# Mutating a minibinder against a Chitinophagaceae nucleotidyltransferase domain-containing protein

The target was a nucleotidyltransferase domain-containing protein from Chitinophagaceae.

Target sequence: MKDQIHHTIKSMVNSFLPNAQVLLFGSRARGESTIDSDYDLLVITRETYAPRVKMNWESKIRKALVNELNLPFDVIIQSEKEVSQKKNLSGHIVYYAMKEAVEI

Starting binder sequence: MSLSEPLSREEIKEALREYFRKNFEGPEKNFEELFEEFVEYFIASLDEEELENLTLERMEEILEDKYEEWFKRYGLKPPQ

The predicted pose of the binder on its target:
Amino acid sequence: MKDQIHHTIKSMVNSFLPNAQVLLFGSRARGESTIDSDYDLLVITRETYAPRVKMNWESKIRKALVNELNLPFDVIIQSEKEVSQKKNLSGHIVYYAMKEAVEI
Amino acid sequence: MSLSEPLSREEIKEALREYFRKNFEGPEKNFEELFEEFVEYFIASLDEEELENLTLERMEEILEDKYEEWFKRYGLKPPQ
């Protein structure tokens, strides 16, 4: 069940962004989720995209996942370079995400 | 010189900085980097025509909502 959901998430994200790494964070990664909890996804890309391009992909991927799985999602796209910079930036969501993230 | 004249990008950024300094509750040591992230978000949330015609009056109308959207999505207070 959980493995199938994660497989579907990975496959769908990679249909839009091939080679992107997908990390799960938040309450579902910590095992503290409820039925209403979001799947919080950090999608890591090799290239850095312009902010508007990231926002468009985040929205499109989120909608596709919700439609396919009928579960709530939040999607954040950050490049490897951006993660490297922001994983040490307390006050940014990437900082907290990288402390608990699980690759899927 | 009017509140109704379009702002330059530099003027937009300074208005954003003033707002961010008054309302930011994150770690002070990271103010500048988090501020730059907010600036990128703000600009990306507007199309080219909106940016070209952006006035101080218009900024006052939308700044709080844009900041709250950015903070909800990307900003978290550090754990104690």

All structures and binding effects described here were computed, and none was measured in an experiment.

## P27K, E37D and G75S

The mutant combining P27K, E37D and G75S ranked lower than the starting design, which remained the template for further mutation. Binder P27 had rested against target S90 and G91, while binder E37 formed a salt bridge with target K86 and a hydrogen bond with H92. Binder G75 had only grazed target G91. The shorter aspartate may have fallen short of its partners, but the mutant could not be placed reliably, and no single mutation could be blamed.

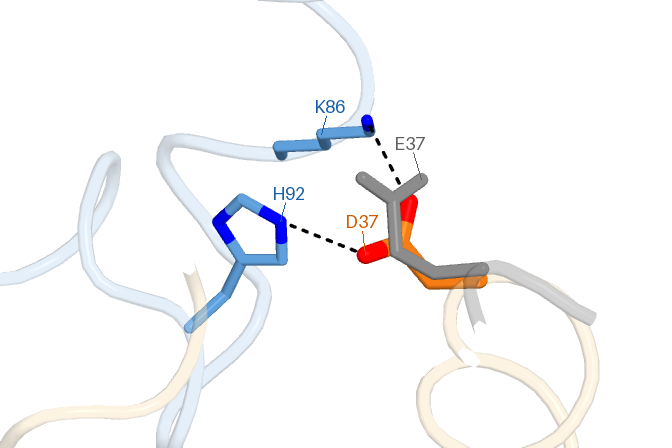
E37D beside target K86 and H92, with the old side chain in gray, the new one in orange and target residues in blue. In every panel, a dashed line is a polar contact in that particular model; the description keeps to bonds found in a majority of the models.

## G75S

On its own, G75S was predicted to strengthen binding greatly, and this mutant became the template. The new loop serine hydrogen-bonded to the backbone of target G91, and its own backbone paired with that of target I93. Binder Y41 also gained contact with target M55, although binder L76 lost its backbone bond to target G91. A small polar side chain seemed well suited to the target's exposed backbone here.

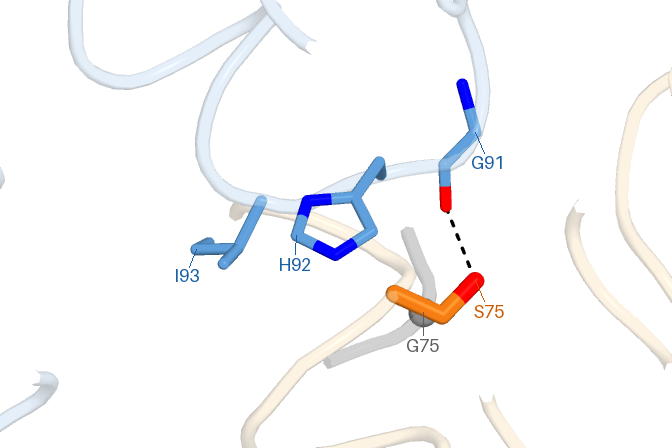
G75S with target G91, H92 and I93.

## N30T, R73N and P79M

Together, N30T, R73N and P79M underperformed badly in silico and were discarded. Binder N30, in helix 2, had touched target L89 and hydrogen-bonded to S90. Binder R73, in helix 4, had formed a salt bridge with target E58 and bonded to the backbone of V75, whereas binder P79 had no stable contact. Asparagine lacks arginine's charge and reach, a plausible cost, but the mutant's binding position was uncertain.

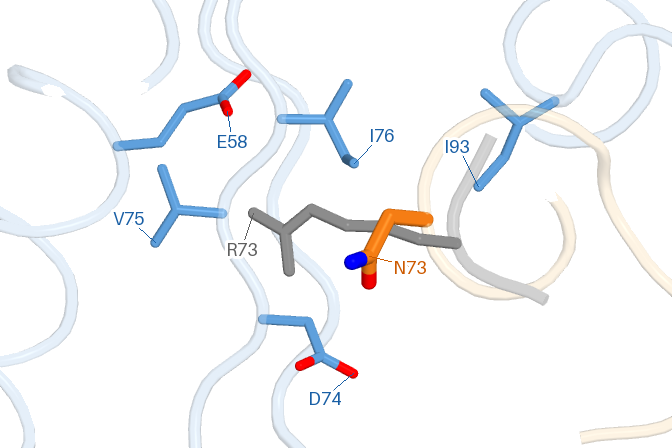
R73N with target E58, D74, V75, I76 and I93.

## E33A

E33A was computed to be strongly unfavorable, so the template kept its glutamate. Both side chains lay against target L89 from helix 2. Elsewhere, binder P27 lost contact with target G91, and binder E37 gained a hydrogen bond to target H92. These modest changes did not explain so large a drop.

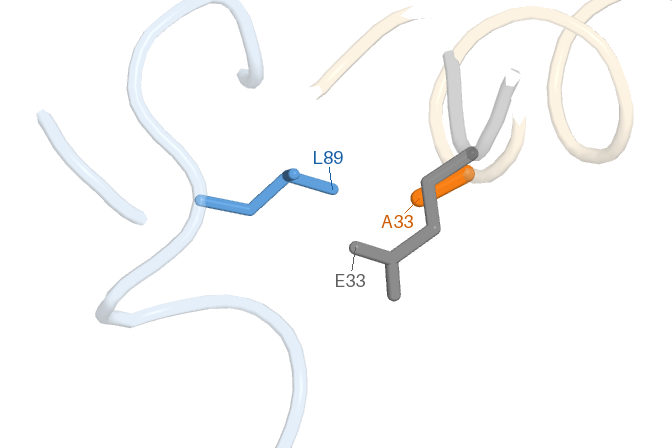
E33A next to target L89.

## E40R

The E40R mutant was expected to be a weaker binder and was set aside. The helix 2 glutamate had leaned on target P51, which the arginine hardly reached. Because the target carries R52 and K54 in the same stretch, a positive charge may also have been unwelcome.

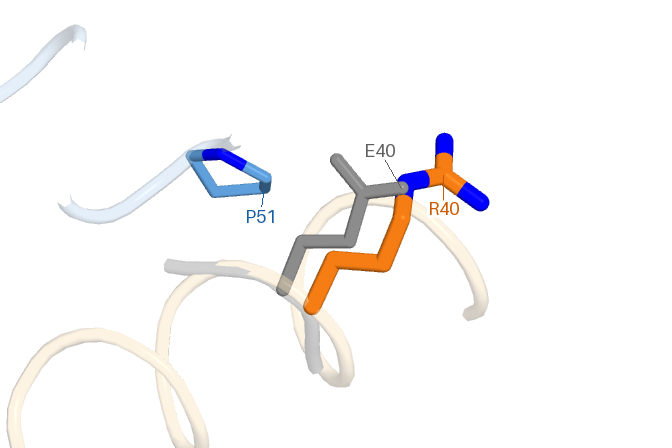
E40R next to target P51.

## E40D

E40D ranked about level with the template and was not adopted. Aspartate preserved both the negative charge and the contact with target P51. Set beside the arginine result, this suggested that charge or contact mattered more here than the exact length of the acid.

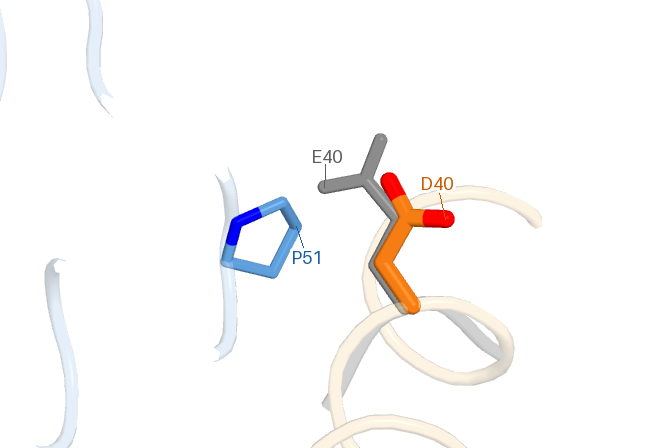
E40D next to target P51.

## N30W, S45V and L46T

Combining N30W, S45V and L46T was predicted to weaken binding sharply, and the template stood. Binder S45 had only brushed target M55, and the backbone of binder L46 had bonded to target R52. Tryptophan may have been too bulky to replace the hydrogen bonds from binder N30 to target S90, though the mutant gave no dependable model of the complex to check this against.

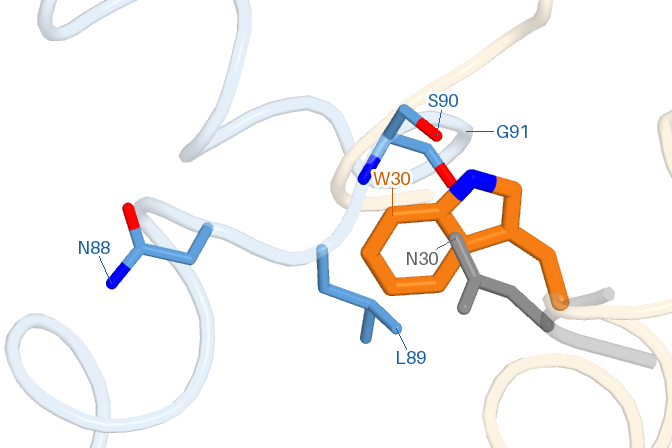
N30W with target N88, L89, S90 and G91, the mutant overlaid on the earlier design's pose.

## I43F

I43F left predicted binding essentially unchanged and was not kept. This helix 2 position hydrogen-bonded to target R52 through its backbone both before and after. Such a bond needs no particular side chain, which probably explained the tolerance.

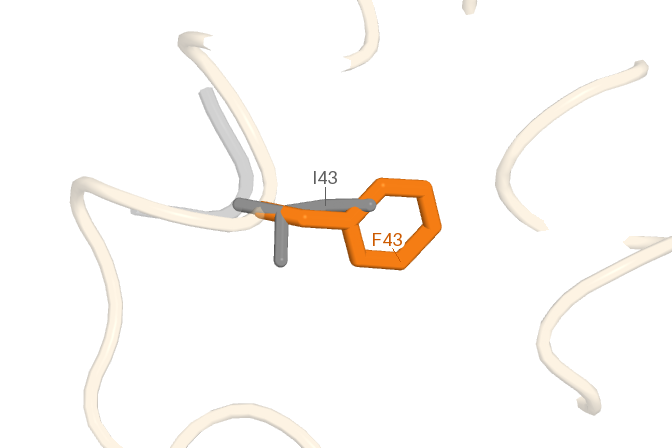
I43F, with no target residue near enough to be shown.

## N30W, R73H and Q80P

The N30W, R73H and Q80P mutant ranked far lower and was dropped. Its placement was unresolved, so only the old contacts offered clues. Binder Q80 had scarcely met target R30, but binder N30 had bonded to target S90 and binder R73 had paired with target E58. Histidine, shorter and mostly neutral, would be a poor substitute in that salt bridge, although its effect was not isolated.

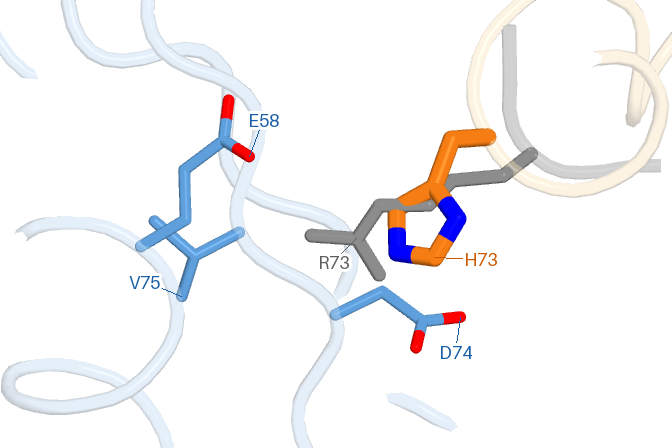
R73H with target E58, D74 and V75.

## A44E, Y74E and S75L

As a set, A44E, Y74E and S75L were computed to be highly unfavorable and were not retained. Binder A44 had nestled against target P51 and R52. Binder Y74 had touched target I76 and hydrogen-bonded to E58, so a glutamate there risked charge repulsion. Leucine also removed the hydroxyl of binder S75 beside target G91. Any of these could have contributed, and no reliable binding arrangement emerged.

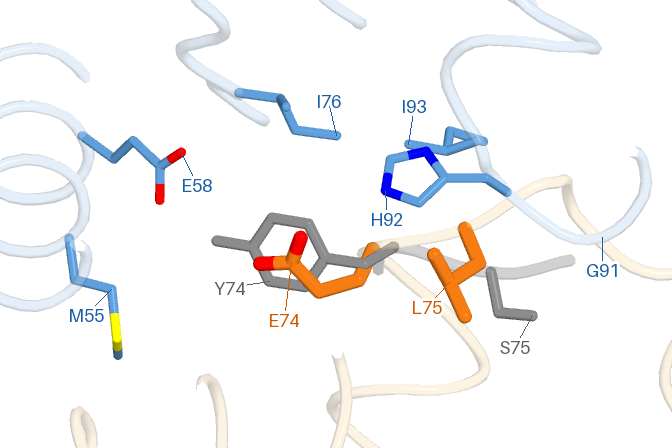
Y74E and S75L with target M55, E58, I76, G91, H92 and I93, the mutant overlaid on the earlier design's pose.

## L34F, L46F and L51F

With L34F, L46F and L51F, the design underperformed by a wide margin in silico, so the leucines stayed. Binder F34 still touched target L89, G91 and H92. Binder F46 kept the backbone bond to target R52, while position 51 lost its faint contact with that residue. However, binder P27 came away from target S90 and G91, and binder I43 lost its bond to target R52. The larger rings may have disturbed the surrounding fit.

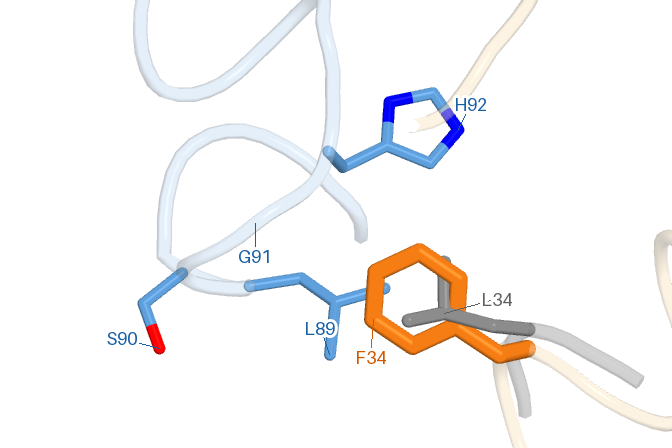
L34F with target L89, S90, G91 and H92.

## K29Q, Y74E and P79D

K29Q, Y74E and P79D gave a mutant expected to be a much weaker binder, which was rejected. Binder K29 had only skimmed target S90, and binder P79 had no lasting contact. Suspicion therefore fell on Y74E, which again put an acid at a position facing target E58, but the complex was too uncertain to confirm it.

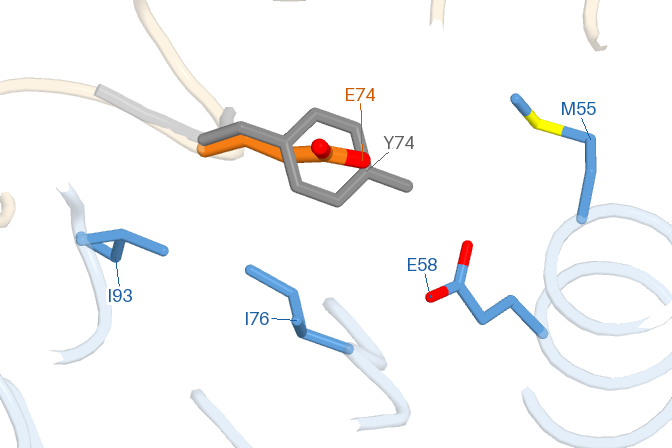
Y74E with target M55, E58, I76 and I93.

## Y74M

Y74M performed on a par with the template in silico and was not carried forward. Methionine gave up the hydrogen bond to target E58 but kept the contact with I76 and the backbone bond with I93. Binder A44 and S45 gained contact with target M55, and binder E37 bonded to target H92. The tyrosine hydroxyl thus appeared dispensable when nonpolar contact remained, though the gains may have offset its loss.

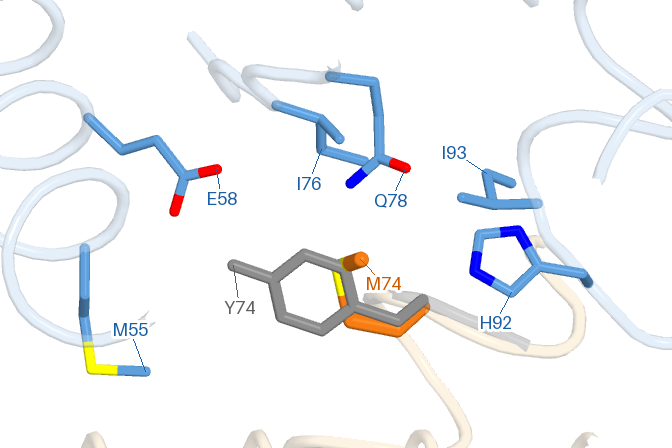
Y74M with target M55, E58, I76, Q78, H92 and I93.

## S75Y

S75Y was predicted to weaken binding, and serine stayed in the template. Tyrosine lay against target G91 but lost the hydrogen bonds to the backbones of G91 and I93. Binder P27 also lost its contacts, and binder N30 lost a bond to target S90. Gains elsewhere, including a backbone bond from binder L76 to target G91, apparently did not compensate. The ring was probably too large for this site.

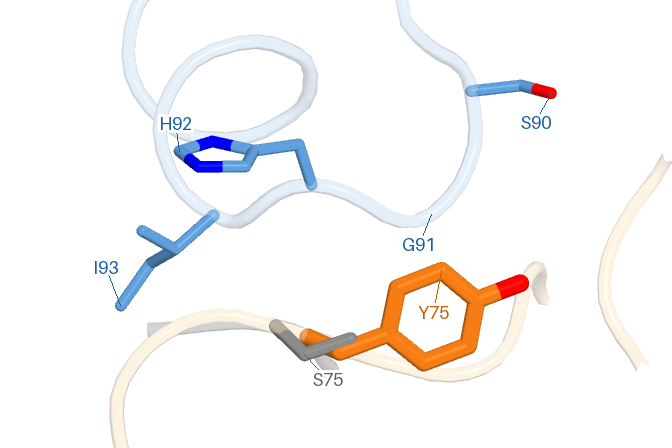
S75Y with target S90, G91, H92 and I93.

## K13R, E64R and K66Q

The mutant carrying K13R, E64R and K66Q outperformed the template in silico and replaced it. None of these positions, in helices 1 and 4, held a stable target contact before or after, yet the binder shifted. Its Y41 gained contact with target P51 and a hydrogen bond to K54, and its E37 traded packing against target H92 for a hydrogen bond. Binder P27 lost touch with target G91, and binder I43 lost its bond to target R52. The benefit seemed indirect and could not be assigned to one mutation.

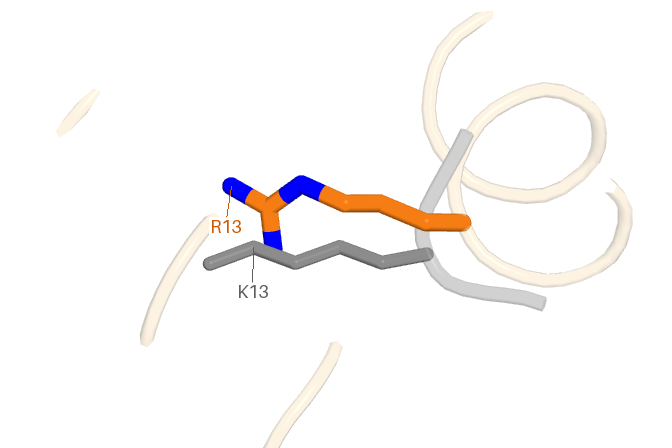
K13R, with no target residue near enough to be shown.

## L34Q

L34Q ranked far below the new template and was discarded. The helix 2 leucine had fitted against target L89, G91 and H92, whereas the mutant found no well-defined position on the target. A polar amide was probably a poor replacement in this nonpolar contact.

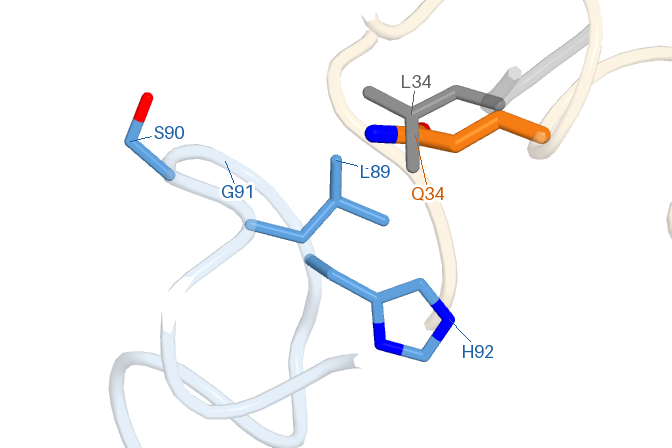
L34Q with target L89, S90, G91 and H92.

## E68D

E68D was computed to be favorable and joined the template. It shortened a helix 4 side chain while preserving its charge. Neither acid made a consistent contact with the target, so the contacts left the gain unexplained.

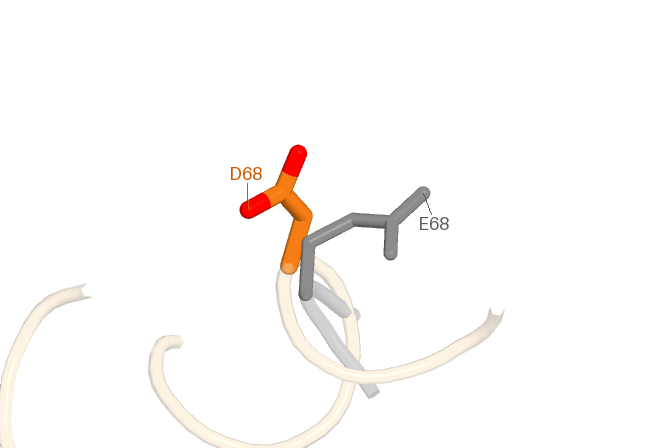
E68D, with no target residue near enough to be shown.

## P27R

A much weaker binder was expected from P27R, which was not kept. The loop proline had touched target S90, but arginine found no stable partner. Binder R73 lost contact with target I76 and I93, and binder S75 lost a bond to the backbone of target G91, despite new contacts from binder Y41 and K72. Proline's rigidity may have helped hold this part of the interface in place.

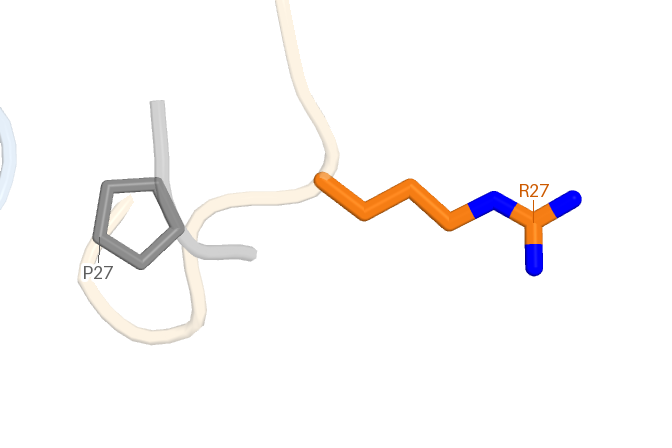
P27R, with the old binder overlaid on the new pose and no target residue near enough to be shown.

## P27E, D47R and R73N

P27E, D47R and R73N together ranked much lower, leaving the template unchanged. The binder shifted, with its E27 making a backbone bond to target S90 and position 47 losing a marginal contact with target R52. Binder N73 retained none of arginine's contacts with target E58, I76 and I93, and binder K72 lost its salt bridges to target D38 and D74. These losses probably outweighed relief of the repulsion between binder E69 and target E58.

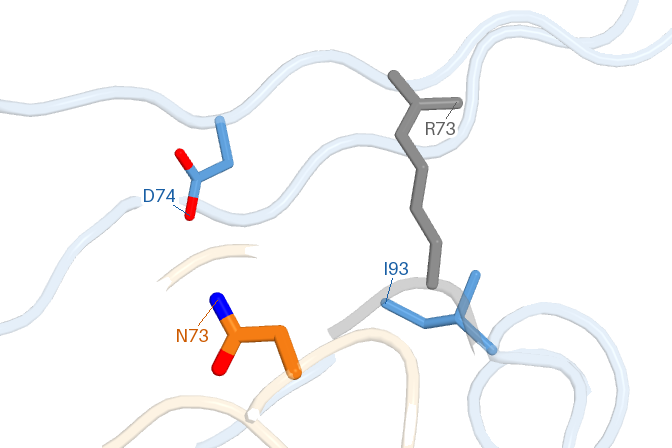
R73N with target D74 and I93, the old binder overlaid on the new pose.

## The final design and what the predictions favor

The best design carried K13R, E64R, K66Q, E68D and G75S. It ranked far higher than the start, and its interface was modeled with confidence.

Final binder sequence: MSLSEPLSREEIREALREYFRKNFEGPEKNFEELFEEFVEYFIASLDEEELENLTLERMEEILRDQYDEWFKRYSLKPPQ

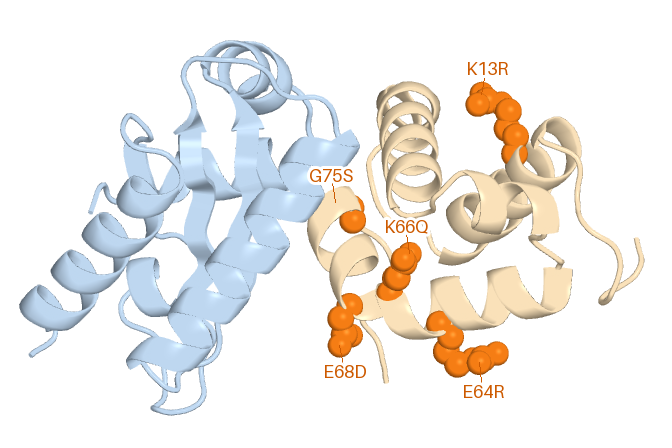
The whole final complex, with the target in pale blue, the binder in pale orange and side chains that differ from the start as orange spheres.

The predictions favored a close fit to the target loop from L89 to H92. On the binder, that meant a small hydrogen-bonding serine at 75, a rigid proline at 27, leucine at 34 and glutamate at 33. Binder N30 bonded to target S90, while binder E37 and R73 paired with target K86 and E58, respectively. All three looked worth preserving, although they were changed only in combinations. Binder Y41 and A44 covered the target helix from P51 to M55, and binder K72 met the target acids D38 and D74.

Either acid suited binder position 40, and either tyrosine or methionine suited 74. The predictions argued against bulk at 75, glutamine at 34, alanine at 33 and arginine at 27 or 40, and less directly against an acid at 74 or a shorter side chain at 73. Positions outside the interface also deserved attention, since some mutations there improved predicted binding without contacting the target.